# Tuning a helical minibinder against RuvA

The target is the Holliday junction branch migration subunit RuvA from Leptospira biflexa serovar Patoc: MIASLRGKLLQLEIDRLVVEVSGVGYEVMIPFPLHLECKDKLNTEIYIHTFHSITDRGQRLFGFGSKKDRESFELIKSLHGIGELTALKILSFFQADDLYQIAKADDKKTLEKIPKVKGKTSEKILFEIKQNLKKFEMFLNEGTTESSFVDRETDLATLALIQLGFDEKSATKQVADAKKLNPGLSASDIVKQVITGTR

The starting design is a 71-residue minibinder: GRERERRRIKRELRRLQRLIGRLVDEYREFLENGGGMDGEEFEREKAEWESVIEMLEGAYMRLRRRYDRLQ

Co-folded model of the target and the binder:
């Protein structure tokens, strides 16, 4: 069982990478946060924690930037009816503490912000997390005391604009103006519209 | 303090990661389904998507470096 890889990053794609260890290239499926962290590391040495999936149908490696992230993958994958690729997709958008808060608040809408996770699929995921809240609590080492992790589209857009250099007042106004004209805009639509200068 | 600031930045990094991930997924769908636009309009929209994603990835990396400096 392969538990980690240290080697040269040869290839990086949205959902996978190749790491070379002593002349051997290992293909590893990865969550988006790891992809983002690796973007400036092509042809440099990286270290990743792996989950080695061995089934009757073959073998696959899943990779994570920390032991905690790998353990989160194992936790989510342990839920009934949730497979490895689904667990990886969930972790591309939410960590275990986020999922715990989403489930406690019964916040289906936040969970459905994961691409292609809607309807019966999102209900199933919510149900499984709720049935396993104790498992999540034990994994998190203590209950979360922070406020509900609810991302309104306007709050997320405002954060993005602030990180792009807008002051808080300007970011808030730009988001409000965009939403006033088109109340249904997503955070990505708002940010695109503000940055590209739609009149 | 320093610890409170570090935790705040970590939450912001996670939120930004989610937004960028959604943008990248939407961009990939745009590339797959962009039929129906004329070639000039398609290239303009493509460039807009790419510019926004690149700017946000840059903002993420700057915020991540600030996070790392706070240890």

The binder lays two helices across a largely helical site. RuvA offers nonpolar surface around F32, L36 and F93, and again around L156, L164 and I195, with acidic residues such as D97, D98 and D151 and the basic K39 and K192 alongside. Every structure and binding effect here is computed rather than measured.

## Round 1: R18H+A59L+Y60V

Binder R18 lies against target F93 and F94 and forms salt bridges with D98 and D151. On helix 2, A59 touches target Q163 and Y60 touches target L36.

In terms of binding, these mutations are predicted to make the design far inferior to the start, which remains the current lead. The variant cannot be placed reliably on RuvA, so there are no new contacts to read. Histidine lacks arginine's reach and dependable charge, a plausible cause, but any of the three could be responsible.

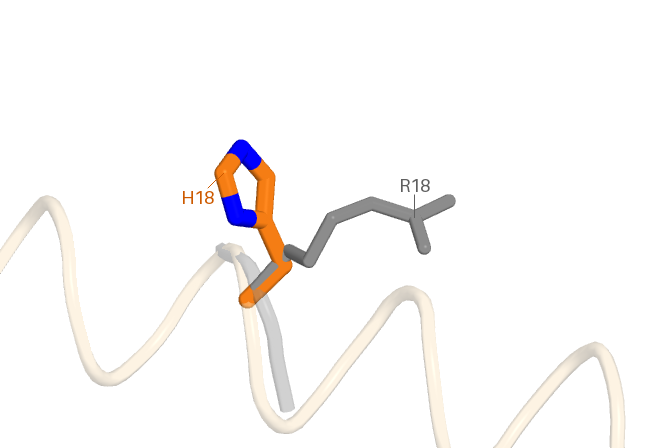
R18H, with the old binder overlaid on the new pose, the old side chain gray and the new one orange; target residues, blue elsewhere, are too distant to draw. In every panel, a dashed line is a polar contact in that particular model; some don't hold up in repeat predictions, and the text doesn't count them.

## Round 2: R11N+V24Q

On helix 1, R11 only grazes target E146, while V24 sits against target I14 and F32.

Once mutated, the binder is expected to grip about as tightly as the current lead, which stays. N11 brushes target S148, and Q24 keeps valine's partners. Glutamine's methylenes can probably stand in for a small hydrophobe here.

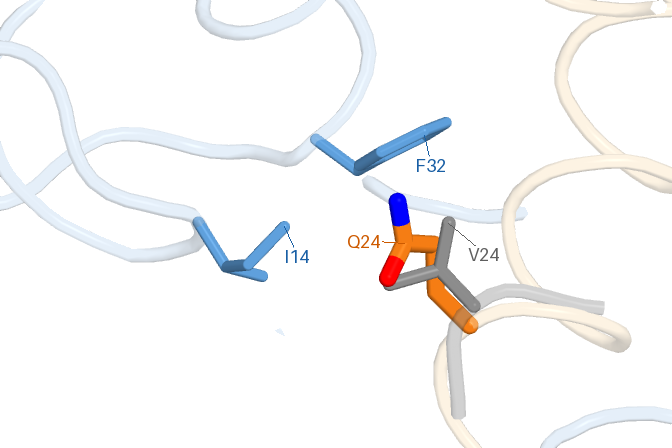
V24Q beside target I14 and F32.

## Round 3: V24R+M61Y

Binder V24, on target I14 and F32, now changes together with helix 2's M61, which skims target L36 and D40.

The pair probably compromises predicted binding and is dropped. R24 still touches target F32 but brings its positive charge near target K39, while Y61 rests on target L36 and hydrogen-bonds to its backbone. Salt bridges to target D98 and D151 also disappear. Charge repulsion may contribute, though the arginine is not tested alone.

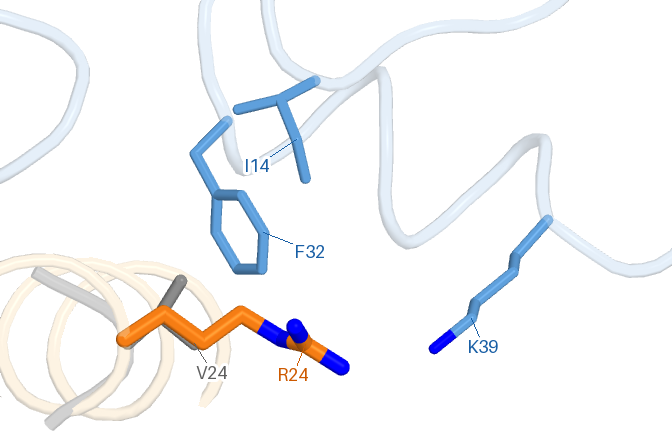
V24R with target I14, F32 and K39.

## Round 4: E12Q+G21L

Both positions are on helix 1: E12 leans on target L159, and G21 hardly reaches target F32 and F93.

The binder carrying these mutations outperforms the current lead in modelled binding and replaces it. Q12 keeps the same contact, while L21 settles against target F32, S92 and F93. Nearby, binder Q17 gains contact with target F32 and a hydrogen bond to the S92 backbone. Leucine plausibly fills a gap beside the aromatic rings and steadies the helix better than glycine, although E12Q may share the credit.

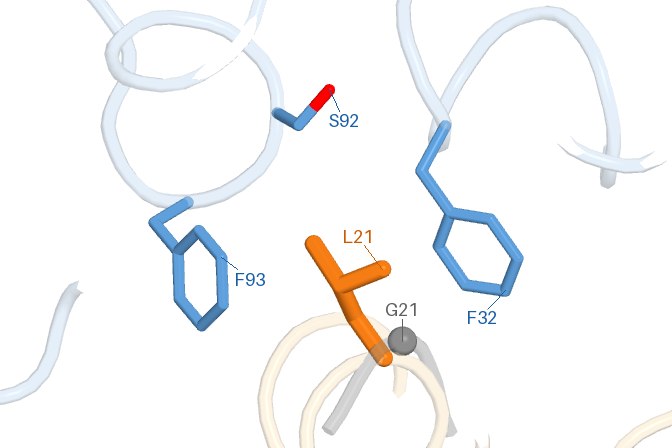
G21L with target F32, S92 and F93.

## Round 5: R14H+R15G+L21W

Binder R14 touches target Q95 and pairs with D97 and D98. Binder R15 pairs with target D151 and touches L159, and the binder's L21 meets target F32, S92 and F93.

The mutations render the binder less sticky in the prediction, so none is kept. W21 retains leucine's partners and adds target I14, but the salt bridges from both arginines vanish. H14 instead hydrogen-bonds to the backbone of target S148, and G15 makes almost no contact. The lost charge pairing is a likely cost, and glycine may also loosen the helix.

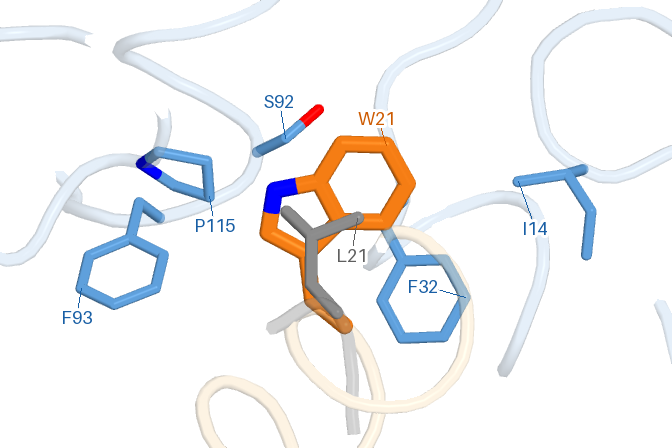
L21W among target I14, F32, S92, F93 and P115.

## Round 6: Q17R+W49F

Helix 1's Q17 lies across target F32, P33 and L36 and hydrogen-bonds to the S92 backbone. Helix 2's W49 rests on target K192.

For binding RuvA, this design is computed to be inferior to the current lead, which stands. R17 keeps the packing but loses the hydrogen bond, and the smaller F49 scarcely reaches the lysine. Either loss could matter, and new contacts with target E142 apparently do not compensate.

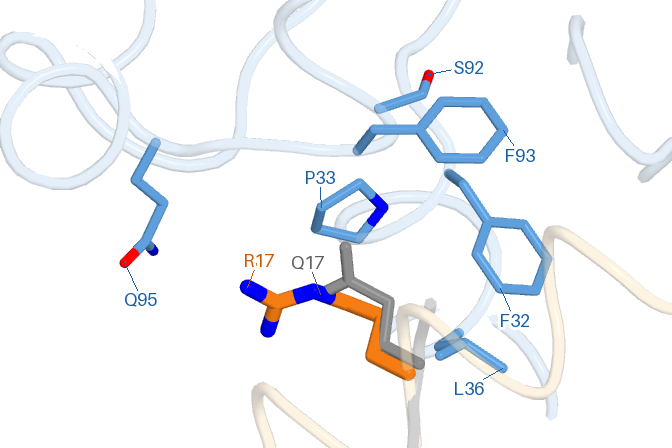
Q17R near target F32, P33, L36 and S92.

## Round 7: Q17E+D25E+W49F

Binder Q17 and W49 start from those same contacts, and helix 1's D25 sits against target P115.

With these mutations made, the predicted grip is about the same, and the current lead is unchanged. E17 holds target P33 and L36 but lets go of F32 and S92, E25 drifts from the proline, and F49 stays on target K192. Gains elsewhere, including a salt bridge from binder R28 to target D15, may offset the losses.

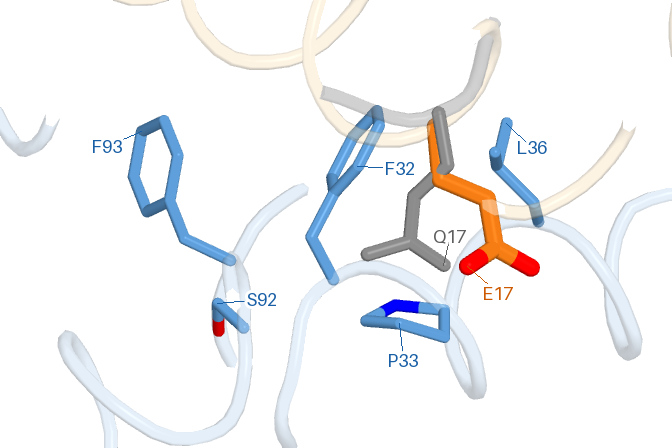
Q17E near target F32, P33, L36, S92 and F93.

## Round 8: R22T+W49F

On helix 1, R22 forms a salt bridge with target E153; W49 again starts on target K192.

By calculation, the pair appears neutral, and it is not carried forward. T22 gives up the bridge and only brushes target F93, while F49 maintains the lysine contact. That bridge seems dispensable, at least in this combination.

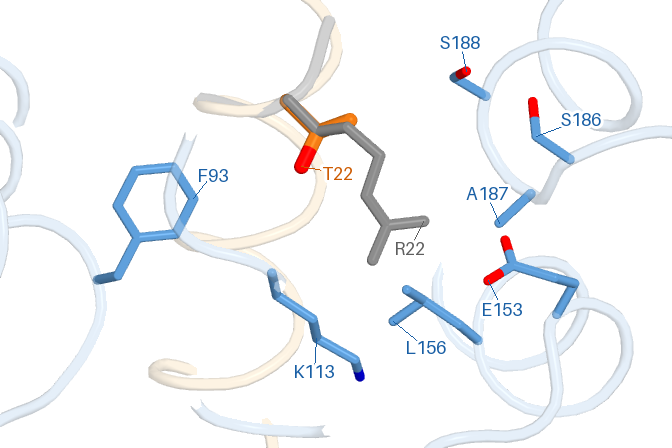
R22T with surrounding target residues, including F93, E153 and L156.

## Round 9: W49F+M61Y

Both mutations fall on helix 2, where W49 meets target K192 and M61 lightly touches target L36, E37 and D40.

This variant is predicted to underperform the current lead and is set aside. F49 keeps its partner, and Y61 again contacts target L36 and bonds to its backbone. However, binder Q17 loses target F32 and S92, and binder E57 comes off target L36. Those indirect losses may outweigh the gain; the mutated residues' own contacts do not explain the drop.

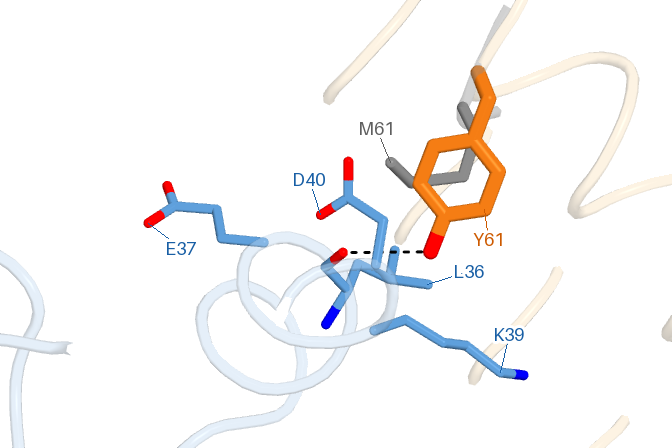
M61Y beside target L36, E37, K39 and D40.

## Round 10: Q17R+D25Y+W49F

Binder Q17 starts on target F32, P33, L36 and the S92 backbone, D25 on target P115, and W49 on target K192.

Together the mutations make the modelled binder stickier, and it becomes the current lead. R17 keeps its packing without the hydrogen bond, F49 stays on the lysine, and Y25 spans target F93 and P115. Only D25Y separates this design from round 6, so the tyrosine earns the credit in this background. Its ring likely suits a phenylalanine and proline surface better than a short carboxylate does.

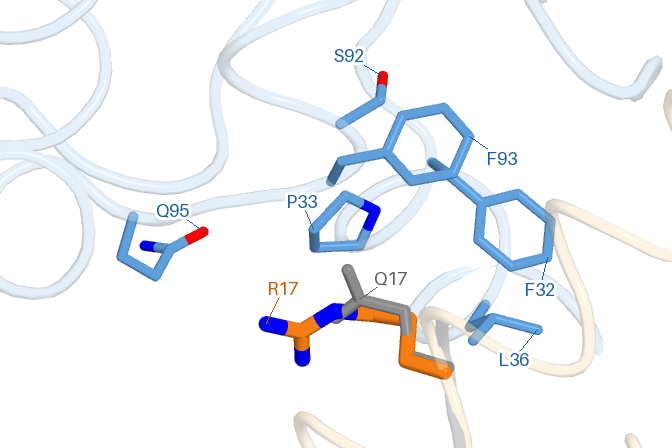
Q17R with target F32, P33, L36, S92, F93 and Q95.

## Round 11: R18W+E48H

Binder R18 lies against target F93, F94 and F149, hydrogen-bonds to the F93 backbone and pairs with D98. Helix 2's E48 touches target T196.

In predicted binding, the result is inferior to the current lead, which is retained. W18 keeps the target F93 interactions and reaches K113 and L156, but loses F94, F149 and the salt bridge. H48 still touches the threonine, while binder R14 loses target Q95 and D97. As in round 1, position 18 seems to need both length and positive charge, though neither round isolates it.

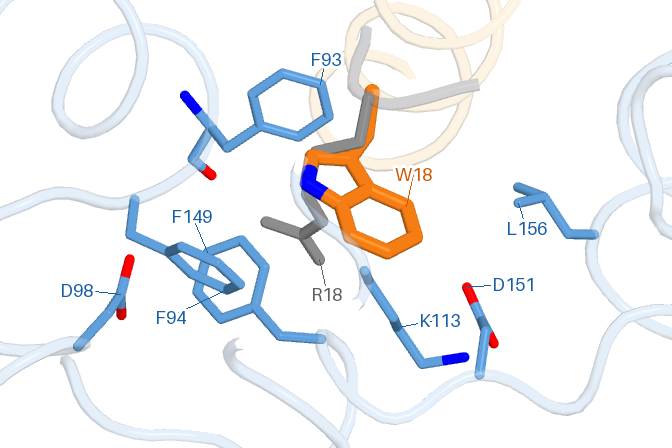
R18W among target F93, F94, D98, K113, F149 and L156.

## Round 12: R14H+L21Y

Binder R14 contacts target Q95 and bridges to D97 and D98, while binder L21 nestles against target F32, S92 and F93.

Once both are replaced, the binder is expected to grip more loosely, so the current lead stays. H14 loses the bridges. Y21 adds target P115, but binder Y25 slips off target F93, suggesting crowding. Both aromatic replacements of L21 come with R14H, so excess bulk cannot be separated from lost charge.

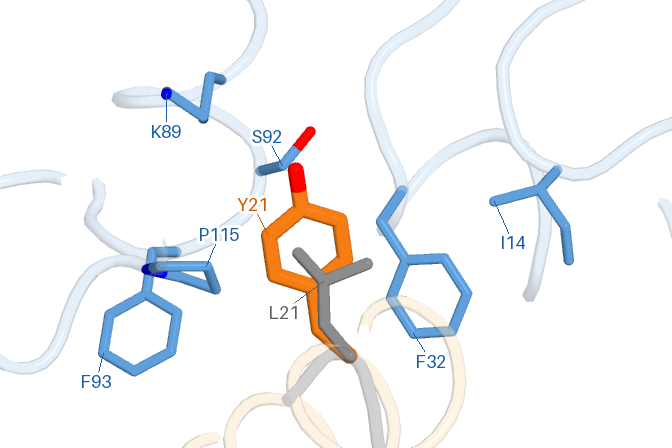
L21Y near target F32, S92, F93 and P115.

## Round 13: E48D+M61Y

On helix 2, E48 rests on target T196, and M61 makes glancing contact with target L36 and D40.

The pair appears to boost computed binding slightly, making this the current lead. D48 keeps the threonine contact, Y61 lies on target L36 and bonds to its backbone, and binder R62 gains a hydrogen bond to the backbone of target Q163. These bonds may help, but Y61 makes the same contacts in rounds 3 and 9 without an overall gain, so any benefit seems to depend on context.

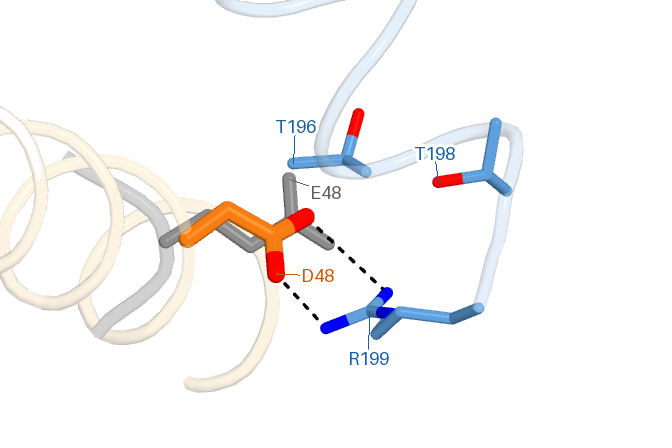
E48D beside target T196, T198 and R199.

## Round 14: R17S+Y25L

Binder R17 covers target F32, P33 and L36, and binder Y25 now lies against target K89, F93 and P115.

The mutations leave the binder about as sticky in the prediction and are not adopted. Both smaller side chains keep only faint contact, which is surprising after round 10. A new salt bridge from binder R7 to target E142 may compensate, or removing aspartate at 25 may matter more than adding a ring. The contacts do not settle it.

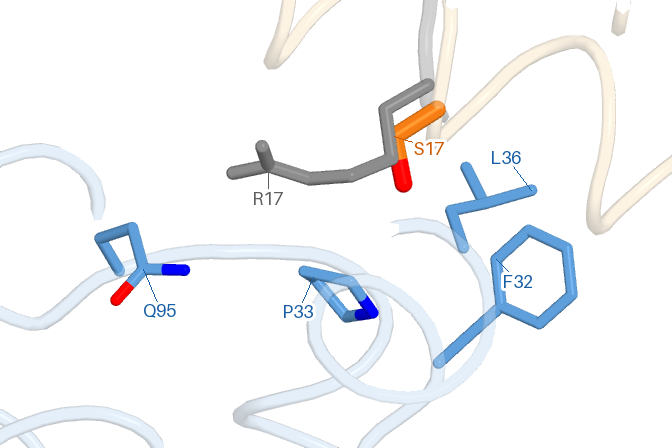
R17S with target F32, P33, L36 and Q95.

## The resulting design

The best design comes from round 13 and carries E12Q+Q17R+G21L+D25Y+E48D+W49F+M61Y. It is predicted to bind far better than the start, with a confidently modelled interface.

Its sequence is: GRERERRRIKRQLRRLRRLILRLVYEYREFLENGGGMDGEEFEREKADFESVIEMLEGAYYRLRRRYDRLQ

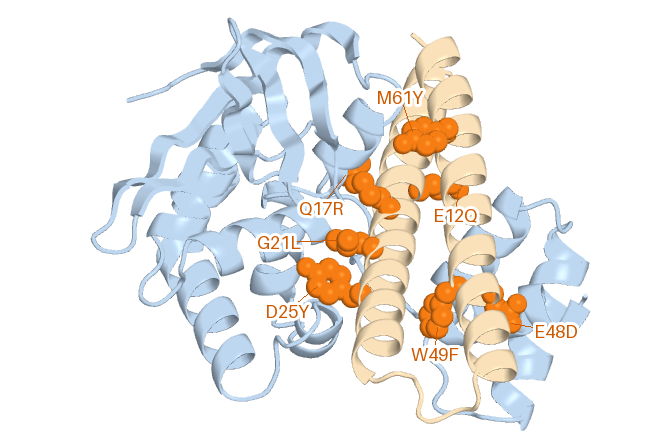
The final complex, with RuvA pale blue, the binder pale orange and side chains that differ from the start as orange spheres.

## What RuvA wants from a binder

The predictions favor nonpolar side chains on helix 1 facing target F32, F93 and P115: leucine at 21 and tyrosine at 25, though leucine at 25 is tolerated alongside R17S. They also favor arginines at binder positions 14, 15 and 18, opposite target D97, D98 and D151. Binder L16, L19, V52, M55 and L56 cover the other nonpolar surface, but their importance is untested.

Binder positions 17 and 22 look more forgiving, and either tryptophan or phenylalanine at 49 can rest on target K192. Tyrosine at 61 offers a backbone hydrogen bond of uncertain value.

The predictions argue against removing the arginines at 14, 15 and 18 and, more tentatively, against a large aromatic at 21 or a positive charge at 24 near target K39. Each of these cautions rests on mutations made in combination.